The target is thioredoxin from Actinomycetota: MQAVTDAEFPTTVLGSDKPVLVDFWAEWCGPCRQVSPILEEIAAEYGDKITIVKMNVDENPQTPASYRVTSIPTLNVYQNGEIVQSIIGAKPKSLLLKELDAFVS

The starting binder is a nanobody, numbered sequentially along its chain: QGQLVESGGGLVQPGGSLRLSCADAGSGFSLSDMAWYRQAPGKERELVARIDIYGSADYADFVKGRFTISRDNAKSTLYLQMNSLKPEDTAMYYCARLDQTPTGVQYYWGQGTRVTVSA

Every structure and outcome here is a computed prediction, and none has been tested by experiment.

## Mutant 1: T103I and Y107W

Is making T103I and Y107W in the binder's CDR3 an upgrade? Yes, a predicted upgrade, and this mutant becomes the running best.

Like the threonine, I103 rests on target G89 and forms a backbone hydrogen bond with A90. The larger ring of W107 keeps the tyrosine's contacts with target W28, V57 and I72, and trades a backbone bond to T70 for packing against T70 and S71. Elsewhere, binder E44 reaches target A65, while binder Y37 and Q106 each lose a hydrogen bond. Broader aromatic packing may explain the gain, but this mutant cannot separate the two mutations.

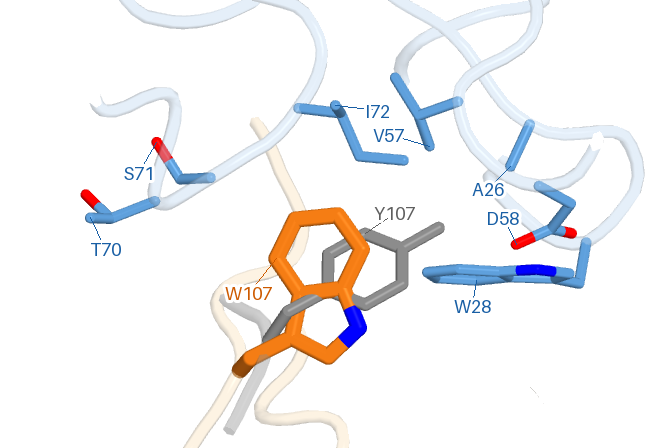
Y107W near target W28, V57, T70, S71 and I72, with the old side chain gray, the new one orange and target residues blue. These views use one predicted model apiece and draw its polar contacts as dashes; the text follows the consensus of the predictions, so the two can differ.

## Mutant 2: V105W and Q106H

How do V105W and Q106H affect the thermodynamic favourability of binding? It is predicted to go down sharply.

In the running best, these CDR3 residues touch target W28 and S71 respectively, and V105 pairs its backbone with target I72. The mutant cannot be placed reliably on the target. Tryptophan may be too bulky for the valine's space, though the histidine could also be responsible.

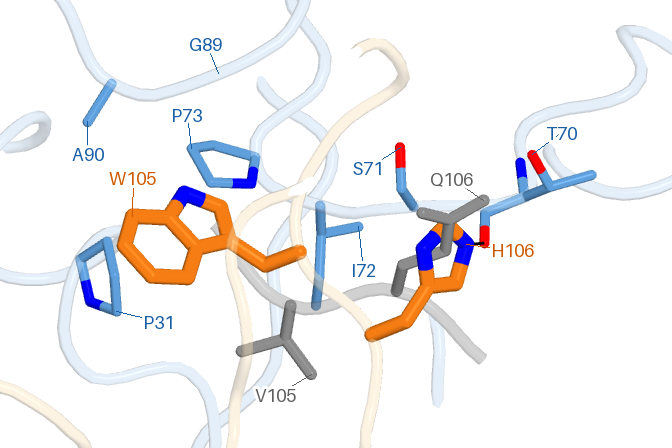
V105W and Q106H with target P31, S71, I72 and P73.

## Mutant 3: I103T

What does the reversion I103T do to affinity for the target? Predicted affinity increases, giving a new running best that differs from the start only by Y107W.

The backbone bond to target A90 stays and the packing on G89 goes, so the contacts do not explain the gain. A small polar side chain may simply suit this spot better. With threonine restored, the improvement over the start belongs to Y107W.

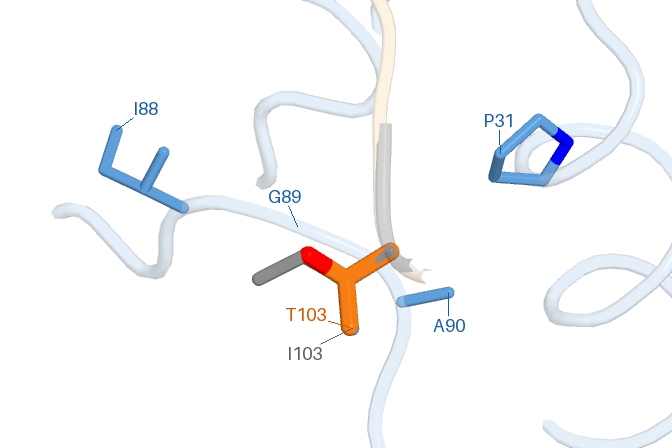
I103T beside target I88, G89 and A90.

## Mutant 4: G104D

Is G104D an upgrade? No, it is a large predicted downgrade.

The CDR3 glycine only grazes target P31, I72 and P73, whereas aspartate lies against S71. Binder Y37 also gains a hydrogen bond to target D58, and binder Q100 settles on target P31. These added contacts do not account for the loss. One possibility is that the carboxylate sheds water here without gaining a hydrogen bond in return.

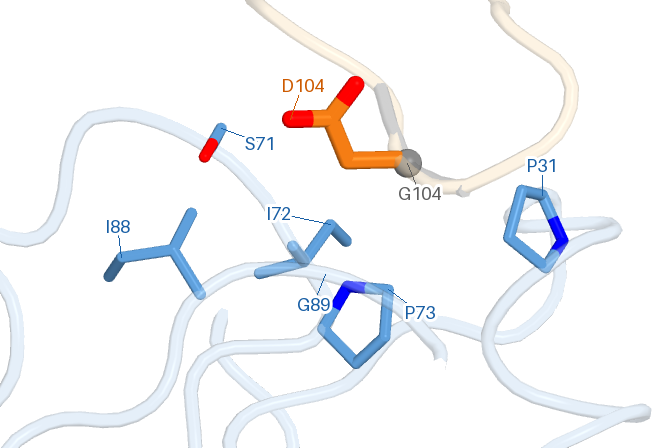
G104D among target P31, S71, I72 and P73.

## Mutant 5: Q100E

How does the favourability of binding respond to Q100E? It is essentially unaffected in the prediction, so the running best keeps Q100.

This CDR3 glutamine brushes P31, in a target helix, and glutamate sits more firmly against it. The two side chains are nearly the same shape, and neither the closer contact nor the charge seems to matter much on its own.

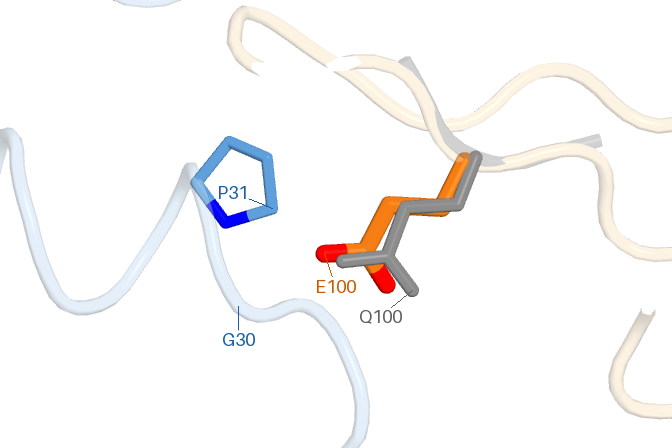
Q100E next to target G30 and P31.

## Mutant 6: D33Q

What effect does D33Q have on affinity? Computed affinity decreases.

In CDR1, the aspartate has no lasting contact with the target, and the longer glutamine only just reaches target W28. Binder Q100 also moves against target P31. Nothing in these small changes clearly explains the decline.

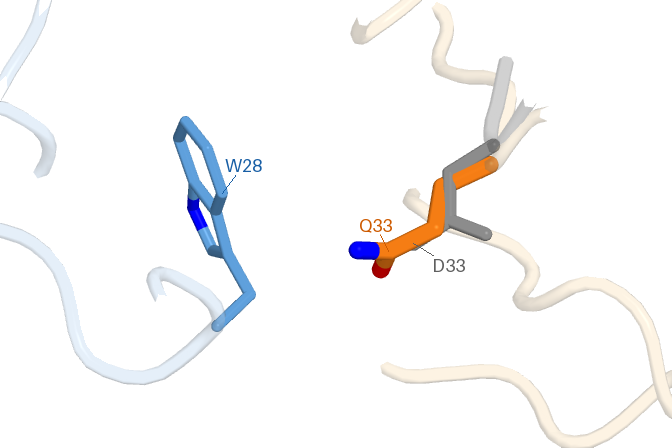
D33Q near target W28.

## Mutant 7: L98I and V105G

Do L98I and V105G make an upgrade? No, they are predicted to be a severe downgrade.

Both original CDR3 side chains lie against target W28, and the valine also meets C29. The mutant has no dependable bound arrangement. Glycine removes a hydrophobic side chain and loosens the backbone, while isoleucine moves a branch point, so either could spoil the fit around target W28.

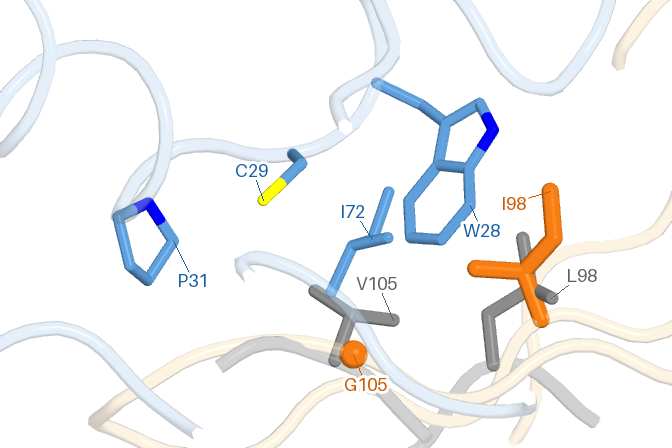
V105G and L98I with target W28, C29, P31 and I72.

## Mutant 8: D33Q, Q100E and G104D

How is the favourability of binding affected by combining D33Q, Q100E and G104D? It is predicted to go up greatly, and all three enter the running best.

Q33 now hydrogen bonds to the backbone of target W28, where aspartate made no steady contact. E100 firms up the light touch on target P31, which binder V105 also reaches. D104 replaces glycine's faint contacts with packing and a hydrogen bond to target S71. None of these mutations helps alone, and neither hydrogen bond appears in the single mutants, which suggests that their effects depend on one another.

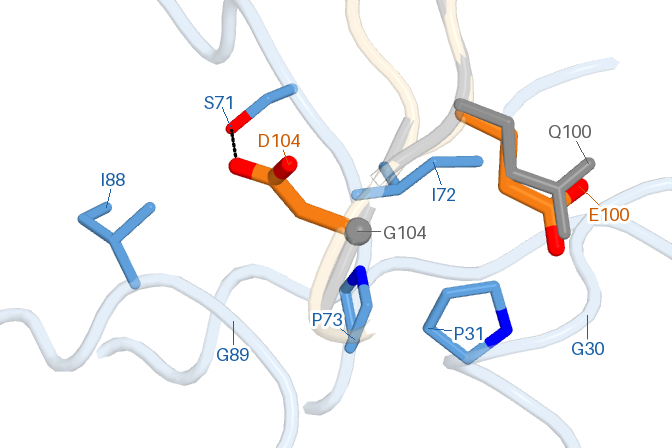
G104D and Q100E with target G30, P31, S71 and I72.

## Mutant 9: D104G

Is reverting with D104G an upgrade? No, it is more of a predicted sidegrade, and the running best keeps D104.

Glycine gives up the bond and packing at target S71, and binder V105 loses target P31, at little apparent cost. Q33 and E100 together therefore seem sufficient for the preceding gain.

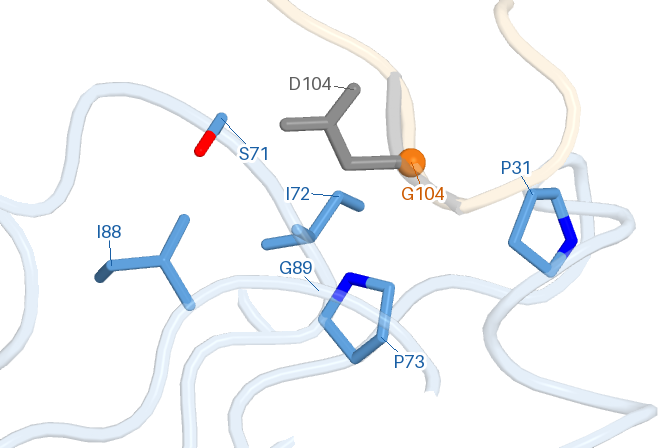
D104G near target P31, S71, I72 and P73.

## Mutant 10: V105Y

What happens to the favourability of binding with V105Y? It drops steeply in the prediction.

Valine nestles against target W28, C29 and P31 while its backbone bonds to I72. With tyrosine, no trustworthy complex emerges. This single mutation suggests that the site cannot hold a large, rigid ring, which would also fit the result with tryptophan in mutant 2.

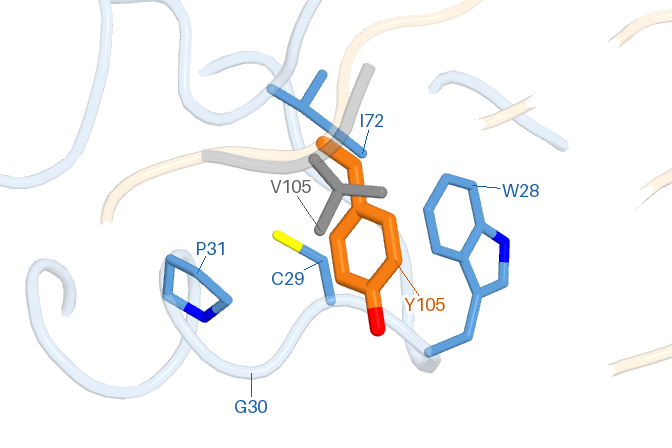
V105Y among target W28, C29, P31 and I72.

## Mutant 11: D104G and W107Y

How does affinity change with D104G and W107Y? Predicted affinity decreases greatly.

Glycine again loses the bond to target S71. Tyrosine regains the backbone bond to target T70, and binder Q106 bonds there too, but the smaller ring no longer reaches target V57. Since D104G alone is about neutral, the loss points to W107Y. Tryptophan's wider hydrophobic face appears to be worth more than those hydrogen bonds.

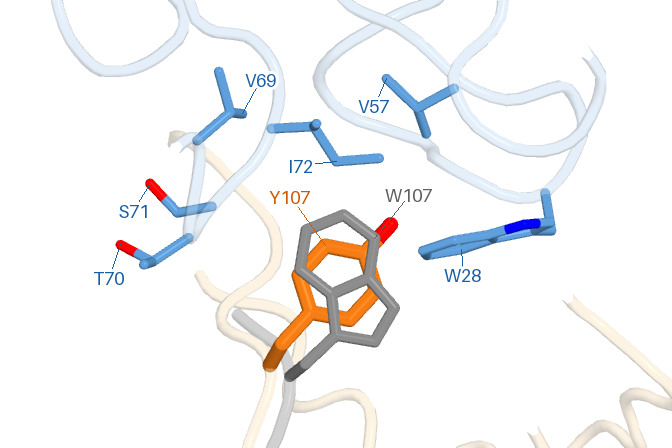
W107Y with target W28, V57, T70, S71 and I72.

## Mutant 12: R50K and T103S

Are R50K and T103S an upgrade? No, the prediction is a major downgrade.

R50, in CDR2, lies on target W28, and T103 makes the backbone bond to target A90. Both swaps look conservative, yet the binder's placement becomes uncertain. Lysine keeps the charge but lacks arginine's flat guanidinium group, which may suit the tryptophan ring. A cost from serine cannot be excluded.

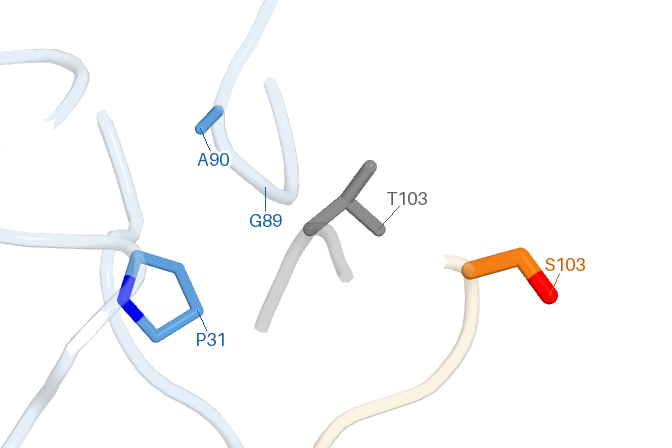
T103S by target P31, G89 and A90, with the mutant laid onto the earlier design's pose.

## Mutant 13: R50M, T101I and D104L

How do R50M, T101I and D104L affect the favourability of binding? It is computed to go far down.

Methionine still meets target W28, and CDR3 position 101 still only skims target P31. Leucine cannot make aspartate's bond to target S71 and lies against G89 instead. Binder Q33 loses its bond to target W28, and the framework contacts rearrange around target D58, P61 and A65. Added hydrophobicity apparently fails to replace the polar interactions, though no single mutation can be blamed.

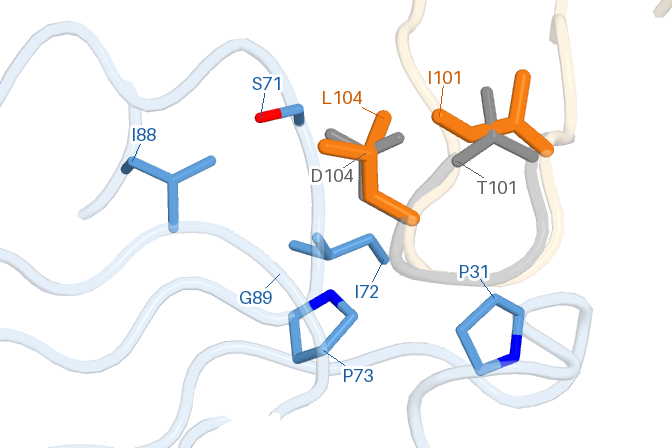
D104L and T101I with target P31, S71 and G89.

## Mutant 14: R50L and E100D

What do R50L and E100D do to affinity? Modelled affinity decreases sharply.

In the running best, R50 rests on target W28 and E100 on target P31. Both replacements are shorter and may fall short of those partners, but the mutant's position is too uncertain to tell.

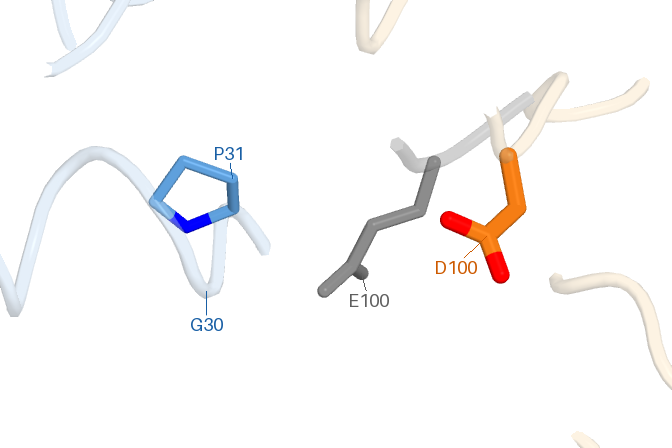
E100D by target G30 and P31, with the mutant superimposed on the earlier design's pose.

## Mutant 15: Q33K

Is Q33K an upgrade? No, it is a steep predicted downgrade.

Lysine hydrogen bonds to the backbone of target W28, as glutamine does, so the contacts offer no explanation. The added positive charge may be unwelcome there even with the bond intact.

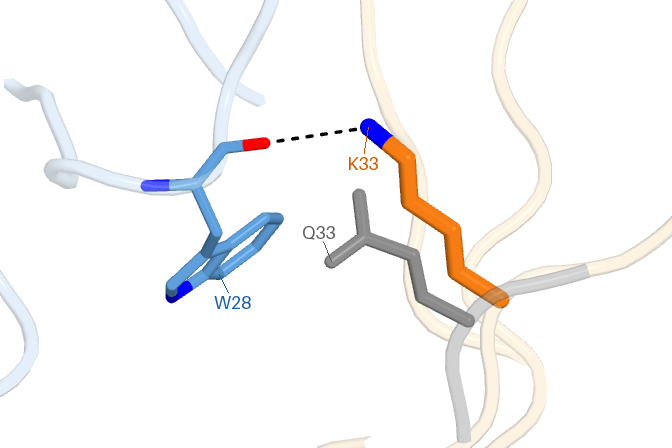
Q33K beside target W28.

## Mutant 16: T103K and V105M

Where does the favourability of binding go with T103K and V105M? It is predicted to go down by a wide margin.

The original residues tie CDR3 to target A90 and I72 through backbone bonds, and the valine fits against target W28, C29 and P31. No convincing bound structure is found for the mutant. Longer side chains might disturb this close approach, but their separate effects are unknown.

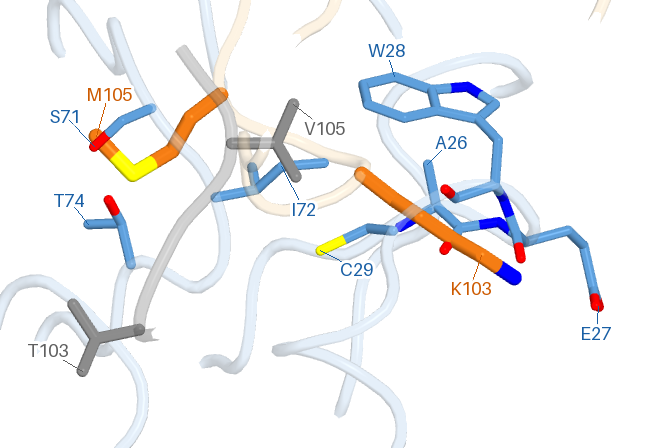
V105M and T103K with target W28, C29, S71 and I72, the mutant overlaid on the earlier design's pose.

## Mutant 17: L98I, D104E and V105M

What is the effect of L98I, D104E and V105M on affinity? Predicted affinity decreases.

I98 still touches target W28, and E104 preserves the bond to target S71. M105 keeps the valine's contacts and adds packing on target I72. Binder T103 gains target G89, while binder Q106 loses target S71. The cause of the decline is unclear, but flexible methionine can evidently fit here, hinting that T103K contributes to the loss in mutant 16.

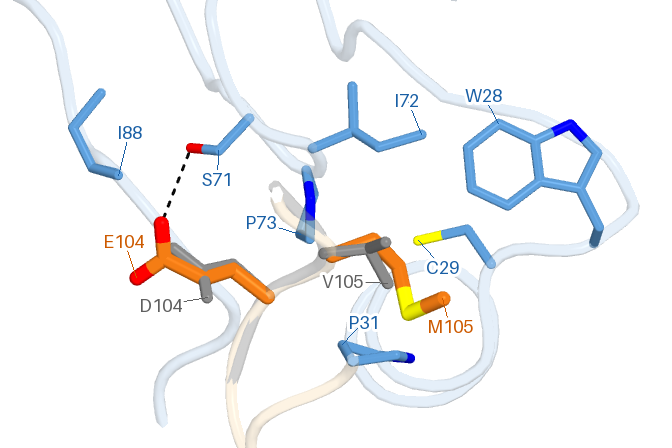
V105M and D104E among target W28, C29, P31, S71 and I72.

## Mutant 18: E100R, T101H and P102S

Do E100R, T101H and P102S add up to an upgrade? No, they make a large predicted downgrade.

Arginine reverses the charge and trades packing on target P31 for a faint touch on W28, while binder positions 101 and 102 stay peripheral. Binder W107 gains packing on target V69 and a backbone bond to T70. However, binder Q33 loses its hydrogen bond, and framework E44 and L47 lose target A65 and D58. The charge reversal or the loss of proline's stiffness may alter how the binder sits.

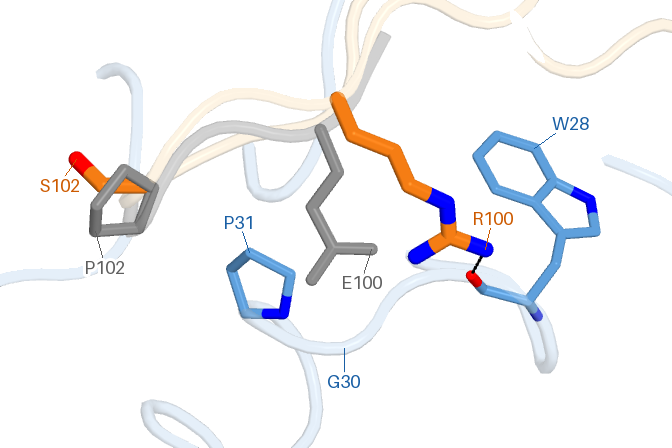
E100R and P102S near target W28, G30 and P31.

## Mutant 19: R50N and E100D

How is the favourability of binding affected by R50N and E100D? It falls a long way in the prediction.

Neither shorter side chain holds a steady contact, where their predecessors rest on target W28 and P31. The binder shifts, taking its W107 off target V57 and its E44 off target A65. As in mutant 14, reach seems to matter at one or both positions.

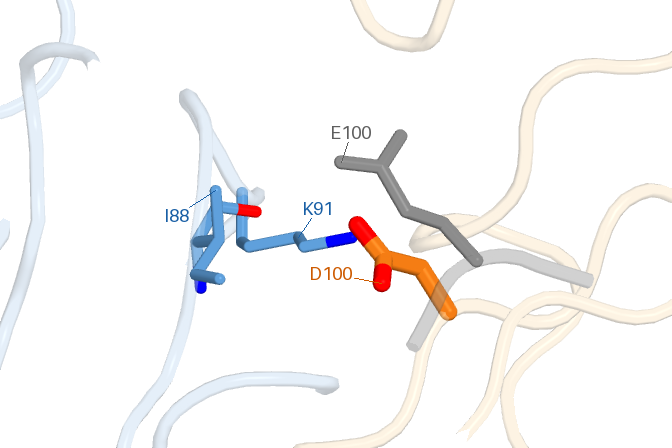
E100D with target I88 and K91, the old binder laid onto the new pose.

## What this target wants

The overall best is mutant 8, which carries D33Q, Q100E, G104D and Y107W. Its interface is modelled with confidence, and it is predicted to bind far better than the starting nanobody.

Its sequence is: QGQLVESGGGLVQPGGSLRLSCADAGSGFSLSQMAWYRQAPGKERELVARIDIYGSADYADFVKGRFTISRDNAKSTLYLQMNSLKPEDTAMYYCARLDETPTDVQWYWGQGTRVTVSA

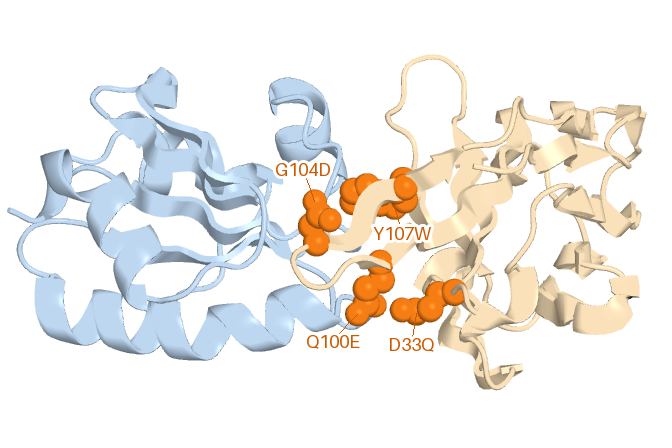
The whole final complex, with the target pale blue, the binder pale orange and side chains that differ from the start as orange spheres.

The predictions favour a binder that surrounds target W28, here with R50, L98, V105 and W107. The clearest preferences are a broad tryptophan at binder position 107, reaching target V57 and the T70 to I72 loop, and a compact valine at 105. Arginine at 50 and leucine at 98 look worth keeping, though they are only ever changed alongside other residues. Backbone bonds from binder 105 and 103 to target I72 and A90 anchor CDR3, with threonine preferred to isoleucine at 103. Framework E44 and L47 add packing on target Q62, A65 and D58.

Among the binder's polar residues, the predictions favour Q33 and E100 as a pair, one bonding to the backbone of target W28 and the other resting on target P31. With that pair present, binder position 104 accepts aspartate or glycine. The predictions argue against aromatic rings at 105, lysine at 33 and aspartate at 104 without the pair. Less certainly, they also argue against glycine at 105 and against shortening E100 or reversing its charge.